The target is the Rof transcriptional antiterminator from Cocleimonas.

Target sequence: MTYNPIQCQLYDYIEIACLRHYKLSIKLLDGSEIQGRAETTRIADKQEFLLISTEVASDINQDITQIRLDKIKSITALDRHAEFSTVEIN

Starting minibinder: SRAKIAIKIVETFISILEKNRNTISQDEMLFIFRIINRLLGRSPEMPGLGRLKSILEDPEYDRSEKVNAFLSYLNHARSKLEKMEAEEEAANQ

In silico complex, binder last:
């Protein structure tokens, strides 16, 4: 068991972001950042993922990116009146 | 109050899971989950049931992992219910 699930109160913010479809700026533990709208979460092989959508500049639909929750350093809600701003995850 | 009743039910299942963590069956855990889901699943302020359901139904998790996830959720839910109860009482002053 190498994956430790995040605490429930931190997971609540991820679910809130999905329910509200917030645009998130997500800082990863490797120092990279990615932006997208929170769509949903999923669990596969004991790993938890946040699925975000990113805009594609063409007529093609949005791309979905899966982000492992254990790789997230922080999330920041970018919507103007979001219920939270920056939450540290890991 | 409804929050007080929910708190007592949640505390009861915490105790059951703690006392029976080594013997509780998959069917018993899912039965308890259905009761908790009916109790809390309509509250928009009580997320996390979908995550718990996914863990309980996934055969890759063993009993100890499922019980730990269930207890983690229930303790979190109790804390949120206690905050809701306190806010309701303050609003009724």
């Amino acid at each position: 068991m190498t994956y430790n699930p995040i605490q429930c109160q931190l997971y609540d913010y991820i679910e809130i972001a999905c329910l509200r479809h917030y645009k998130l700026s997500i800082k990863l533990l490797d120092g990279s950042e990615i932006q997208g709208r929170a769509e949903t979460t999923r669990i596969a092989d004991k790993q938890e993922f946040l699925l975000i959508s990113t805009e594609v500049a063409s007529d093609i639909n949005q791309d979905i990116t899966q982000i492992r929750l254990d790789k997230i350093k922080s999330i920041t809600a970018l919507d103007r009146h979001a219920e939270f701003s920056t939450v540290e995850i890991n | 109050s409804r929050a007080k009743i929910a708190i007592k039910i949640v505390e009861t299942f915490i105790s059951i899971l703690e006392k029976n963590r080594n013997t509780i069956s998959q069917d018993e855990m899912l039965f308890i989950f259905r009761i908790i889901n009916r109790l809390l699943g309509r509250s928009p302020e009580m997320p996390g049931l979908g995550r718990l359901k996914s863990i309980l139904e996934d055969p890759e998790y063993d009993r100890s992992e499922k019980v730990n996830a269930f207890l983690s959720y229930l303790n979190h839910a109790r804390s949120k219910l206690e905050k809701m109860e306190a806010e309701e009482e303050a609003a009724n002053q």

All structures and binding outcomes here come from computation, and none has been measured.

## Round 1

Q: How do I55T, Y61H and Y73T together affect the starting binder?

A: They are strongly disfavored by the calculation, which no longer places the binder reliably. Before the edits, binder Y61 rests against target K46, while I55 and Y73 graze target I43 and C8. Smaller, more polar side chains may weaken this packing, but no single edit can be blamed. The starting design remains the parent sequence, the best so far.

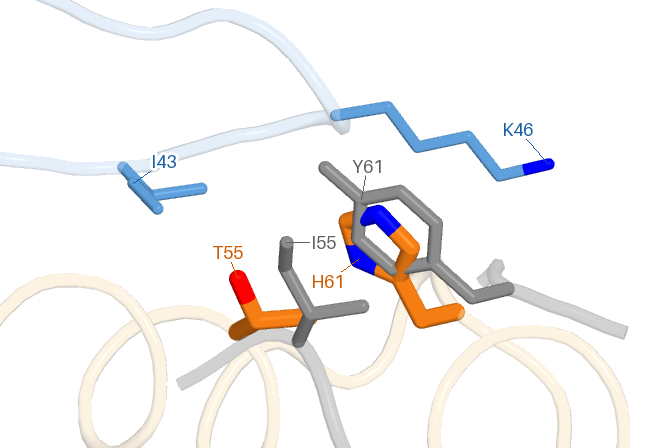
Y61H and I55T near target I43 and K46, with old side chains gray, new ones orange and target residues blue. The close-ups each come from a single predicted structure, whose polar contacts are dashed; the discussion ignores those that don't recur across predictions.

## Round 2

Q: What does R51M do in the binder's third helix?

A: The calculation heavily disfavors it, and it is dropped. Binder R51 hydrogen-bonds to the backbone of target I6, packs against Y11 and forms a salt bridge with E48. Methionine is long but lacks arginine's charge and hydrogen-bond donors, which probably explains why no dependable binding mode remains.

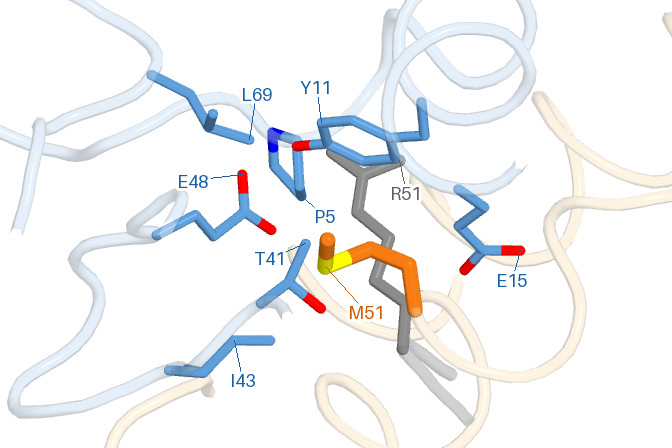
R51M amid target residues including Y11, E15 and E48.

## Round 3

Q: How does S64E, in the fourth helix, compare with the parent sequence?

A: The calculation is essentially indifferent, so S64 stays. Neither serine nor glutamate keeps a steady contact with the target, so the added charge seems to have no partner.

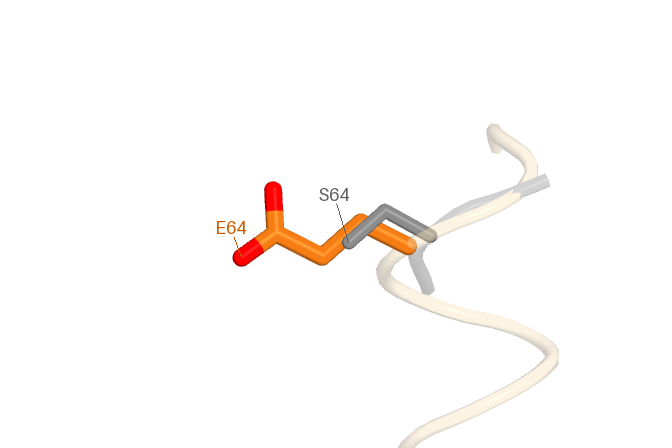
S64E, with no target residue close enough to draw.

## Round 4

Q: What follows from combining R51L, E65D and K80Q?

A: The set is strongly disfavored and discarded, with the binder's placement left uncertain. Binder R51, E65 and K80 form salt bridges with target E48, K46 and D12, respectively. Leucine and glutamine remove two of these charges, and aspartate shortens the reach of the third. Any of the three could contribute.

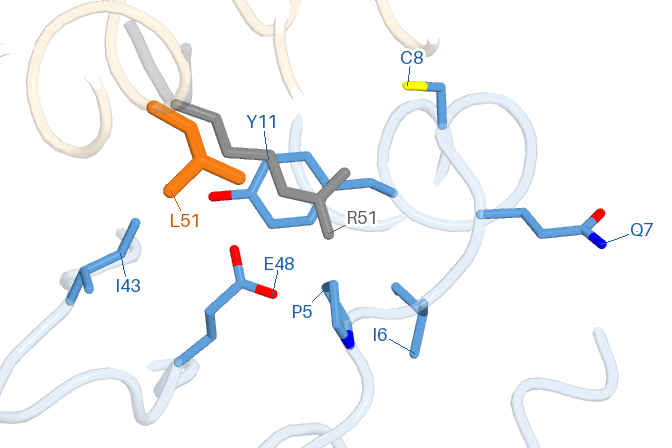
R51L overlaid on the parent pose, near target I6, Y11 and E48.

## Round 5

Q: How does the binder fare with Y61F and H76L?

A: The calculation disfavors the pair by a wide margin and finds no convincing complex, so neither is kept. Binder H76 lies against target C8, Q9 and D12 and hydrogen-bonds to D12, a bond leucine's side chain cannot make. Phenylalanine keeps the ring that meets target K46 but lacks the hydroxyl. The two effects cannot be separated.

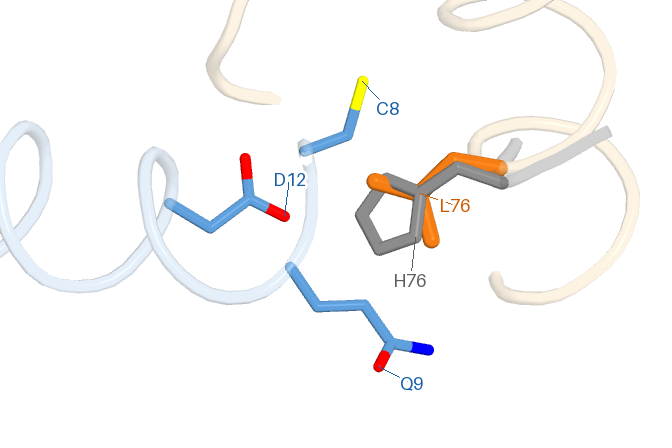
H76L beside target C8, Q9 and D12.

## Round 6

Q: What is the effect of R51V with E65R?

A: This pair is sharply disfavored, gives no reliable pose and is set aside. Valine cannot reproduce binder R51's bonds to target I6 and E48. Arginine at binder position 65 puts a positive charge where glutamate pairs with target K46, so repulsion may add to the loss.

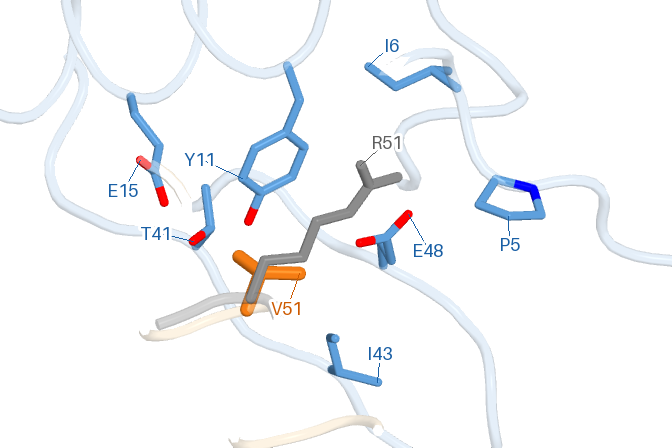
R51V superimposed on the parent pose, near target I6, Y11 and E48.

## Round 7

Q: What happens with S72A in the fourth helix?

A: It is favored by the calculation and joins the parent sequence. Serine and alanine both only brush target C8, so the contacts do not explain the gain. Alanine's greater tendency to form helices may help.

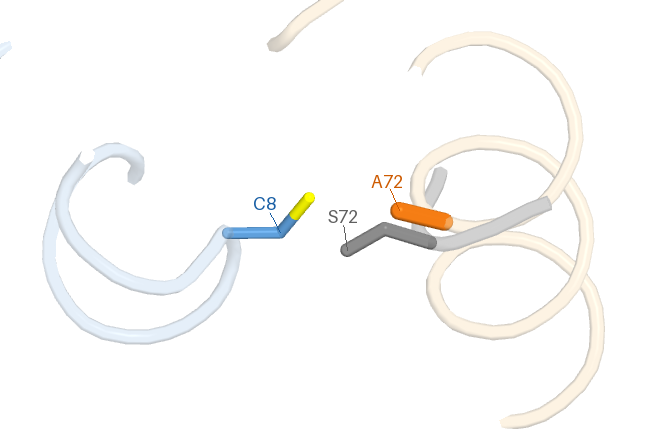
S72A next to target C8.

## Round 8

Q: What does A3L do in the first helix?

A: The prediction is about level with the parent sequence, which keeps A3. Neither residue engages the target consistently, so the extra hydrophobic surface apparently goes unused.

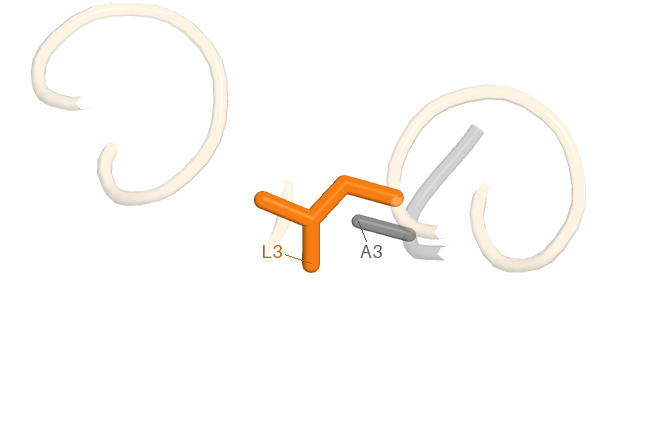
A3L, with no target residue within drawing range.

## Round 9

Q: How do S54L, E60Q and E65Q perform together?

A: They are heavily disfavored and left behind, as the modelled docking becomes unreliable. Binder S54 sits against target I43, where leucine may be too bulky. Binder E60 touches target K46 but lies near the like-charged D45. Glutamine there could ease repulsion, yet E65Q removes a salt bridge to K46. The individual effects are unresolved.

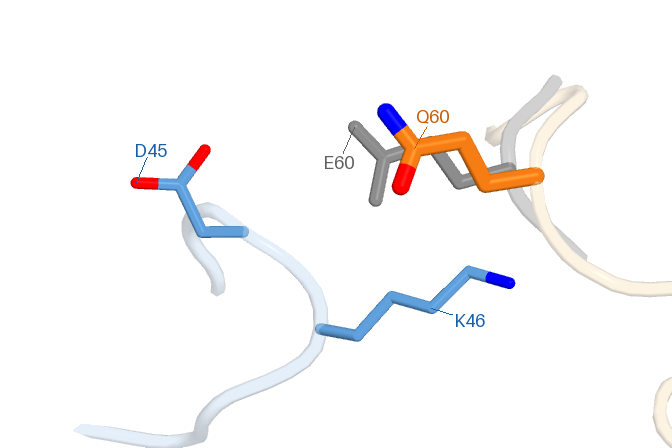
E60Q near target D45 and K46.

## Round 10

Q: What comes of pairing G48P with R51M?

A: The calculation strongly disfavors the pair and settles on no trustworthy pose, so the parent sequence stands. Binder G48 hydrogen-bonds through its backbone to target E15, whereas proline has no amide hydrogen and restricts the loop. R51M is already very costly alone, so proline's own effect is unknown.

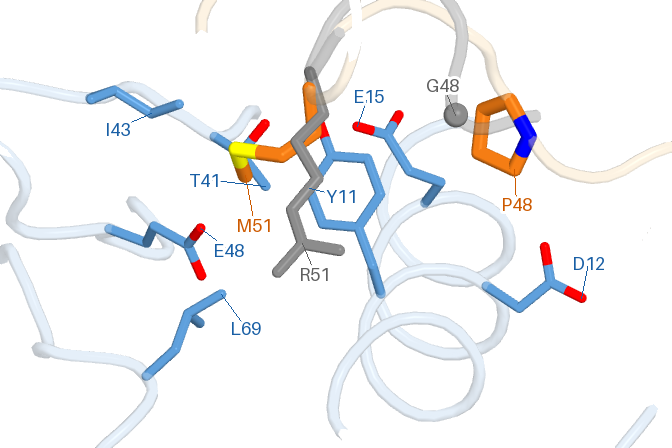
R51M and G48P near target Y11, D12, E15 and E48.

## Round 11

Q: How does S54E change the prediction?

A: This single edit is strongly disfavored and is not kept. Binder S54 packs against target I43, and with glutamate the binder has no well-defined placement. A longer, charged side chain plausibly fits badly against this hydrophobic strand residue. Limited room would also be consistent with the S54L variant.

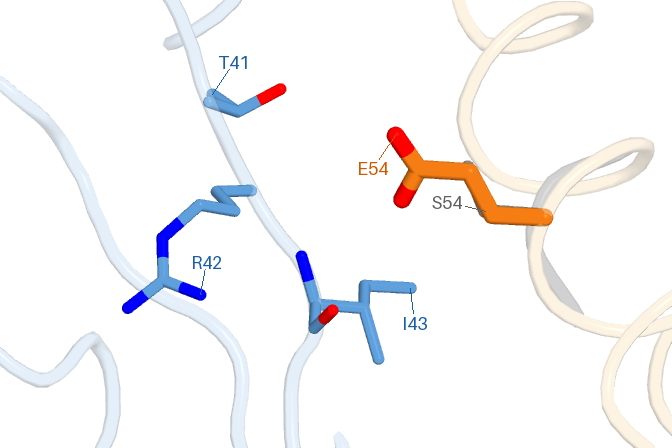
S54E laid over the parent pose, beside target T41, R42 and I43.

## Round 12

Q: What do R51V, Y61W and E65Q do as a group?

A: The calculation puts them far below the parent sequence, with no credible complex, and they are dropped. The binder gives up the charges that pair with target E48 and K46, while tryptophan enlarges the ring against K46. Losing R51 may suffice, so little is learned about tryptophan.

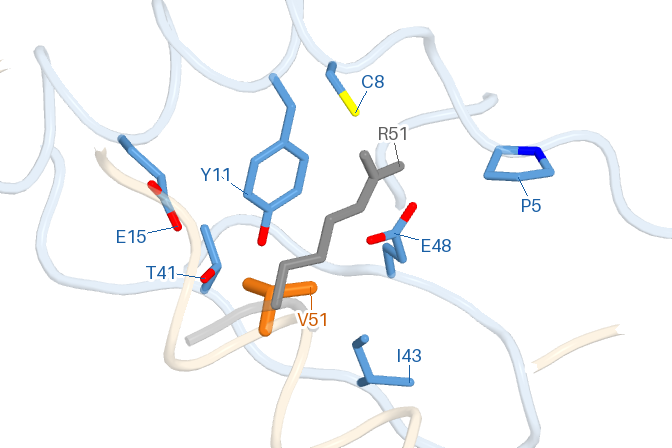
R51V overlaid on the parent pose, near target Y11, E15 and E48.

## Round 13

Q: What is the result of I55L, E60G and E65T?

A: The trio is greatly disfavored and rejected, leaving the pose in doubt. Leucine reshapes binder I55's contact with target I43, glycine removes the side chain resting on target K46, and threonine cannot form the salt bridge to that lysine. Weaker engagement of K46 is a possible, unisolated cause.

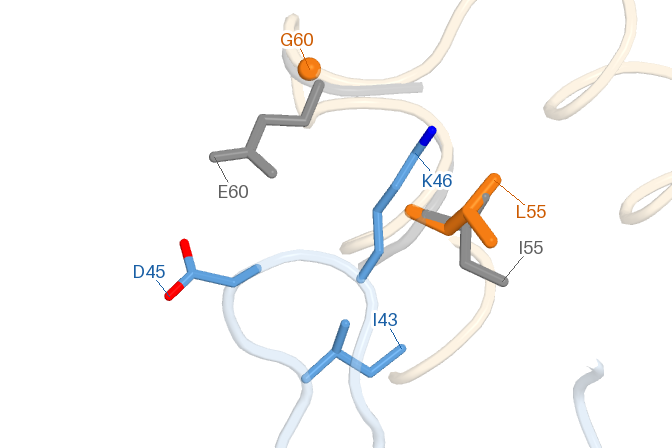
E60G and I55L superimposed on the parent pose, near target I43, D45 and K46.

## Round 14

Q: How do N22D, P47L and Y73F compare with the parent sequence?

A: The calculation favors them, and all three are carried forward. Binder P47 packs against target D12 and E15, and leucine keeps both contacts while also reaching I16. Binder position 22 stays off the interface, position 73 still just grazes target C8, and H76 loses its packing against target D12. The new hydrophobic contact is a plausible source of the gain, though it is not tested alone.

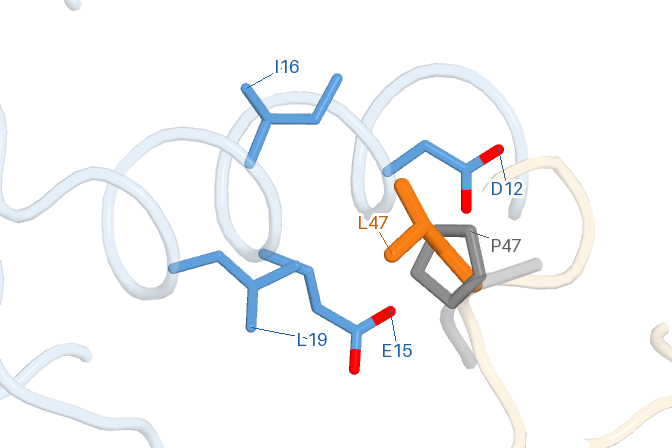
P47L beside target D12, E15, I16 and L19.

## Round 15

Q: What happens when M46I accompanies G50P?

A: The pair is favored by the calculation and enters the parent sequence. Binder position 46 has no lasting target contact before or after, and position 50 only skims target E15 either way. Elsewhere, binder H76 regains its packing against target D12. Proline may stiffen the junction of the loop and third helix, but the credit could belong to either edit.

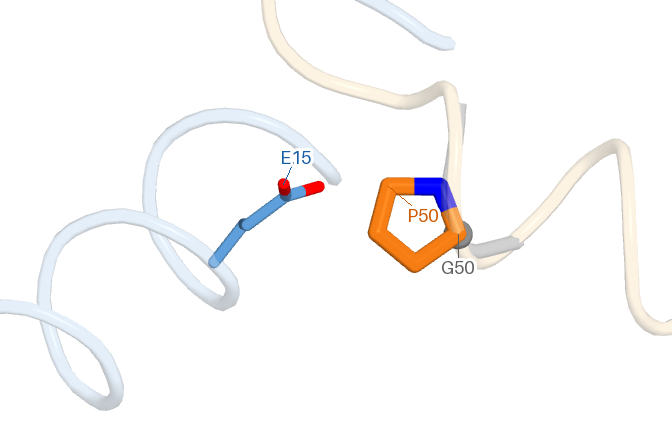
G50P near target E15.

## Round 16

Q: What does I46F do in the binder's loop?

A: It is strongly disfavored, so I46 stays. Neither side chain steadily touches the target, yet binder L47 loses its packing on target D12, G48 its hydrogen bond to E15, and Y61 its packing on I43. The rigid ring may displace the loop in a way that methionine and isoleucine do not.

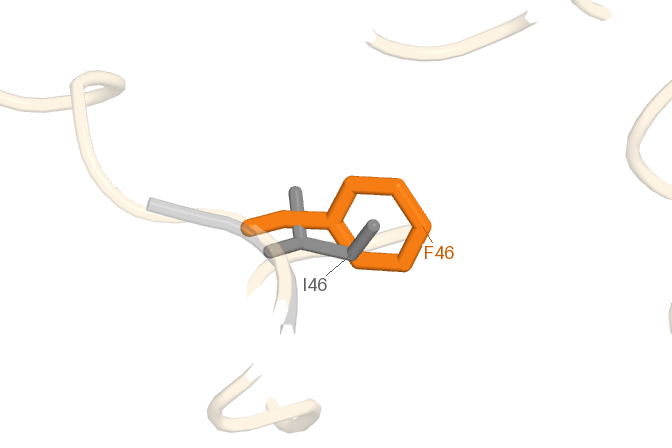
I46F, with no target residue near enough to show.

## Round 17

Q: How does the design respond to Y61S and K80R?

A: The calculation heavily disfavors them and cannot place the binder with confidence, so both are discarded. Binder Y61 now packs against target Y3, I43 and K46, a surface serine is too small to cover. Arginine retains the charge with which binder K80 pairs with target D12. The lost ring is therefore the likelier cause, though this is unproven.

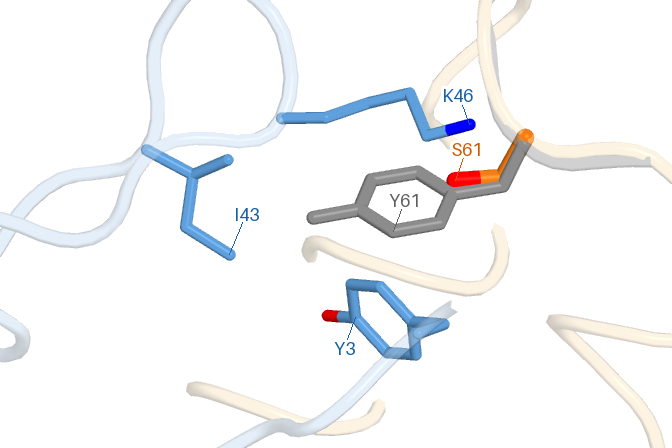
Y61S laid over the parent pose, near target Y3, I43 and K46.

## Round 18

Q: What is the effect of R51M with E65Q?

A: The combination is strongly disfavored, yields no dependable pose and is not adopted. It removes the binder charges that pair with target E48 and K46. The result echoes R51M alone, so the contribution of E65Q cannot be judged.

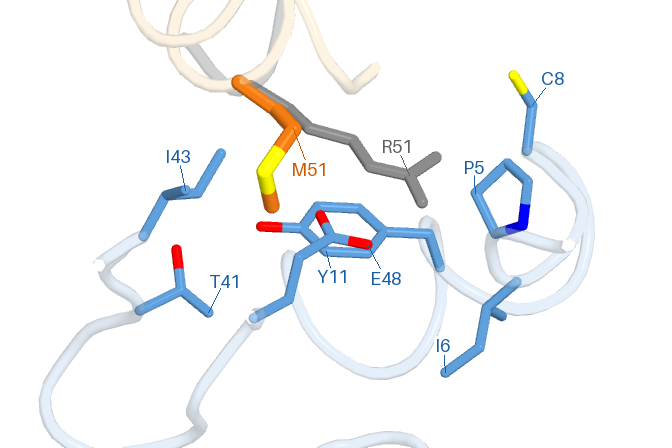
R51M overlaid on the parent pose, near target I6, Y11 and E48.

## The final design

The best design is the parent sequence from round 15, carrying N22D, M46I, P47L, G50P, S72A and Y73F. The calculation favors it far above the start and models its interface with confidence.

Final sequence: SRAKIAIKIVETFISILEKNRDTISQDEMLFIFRIINRLLGRSPEILGLPRLKSILEDPEYDRSEKVNAFLAFLNHARSKLEKMEAEEEAANQ

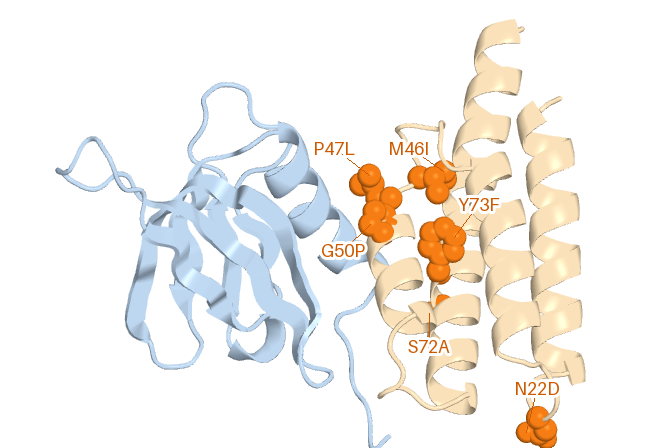
The final complex, with the target pale blue, the binder pale orange and side chains that differ from the start as orange spheres.

## What this target wants from a binder

The predictions most clearly favor arginine at binder position 51, where it engages target I6, Y11 and E48. Every variant with a hydrophobic replacement fares far worse.

They also favor designs that keep binder E65 and K80 paired with target K46 and D12, H76 hydrogen-bonded to D12, and the G48 backbone bonded to E15. Binder Y61 supplies an aromatic ring against target Y3, I43 and K46, with I55 packing on I43 and E60 on K46. These positions are edited only in combinations, so their individual importance is less certain.

The favored designs add leucine at binder position 47, reaching target I16, and alanine at 72, with I46, P50 and F73 arriving in favored groups. The predictions argue against glutamate, and possibly other large residues, at binder position 54, and against phenylalanine at 46. The edits at positions 3 and 64, which lack steady target contacts, make little predicted difference.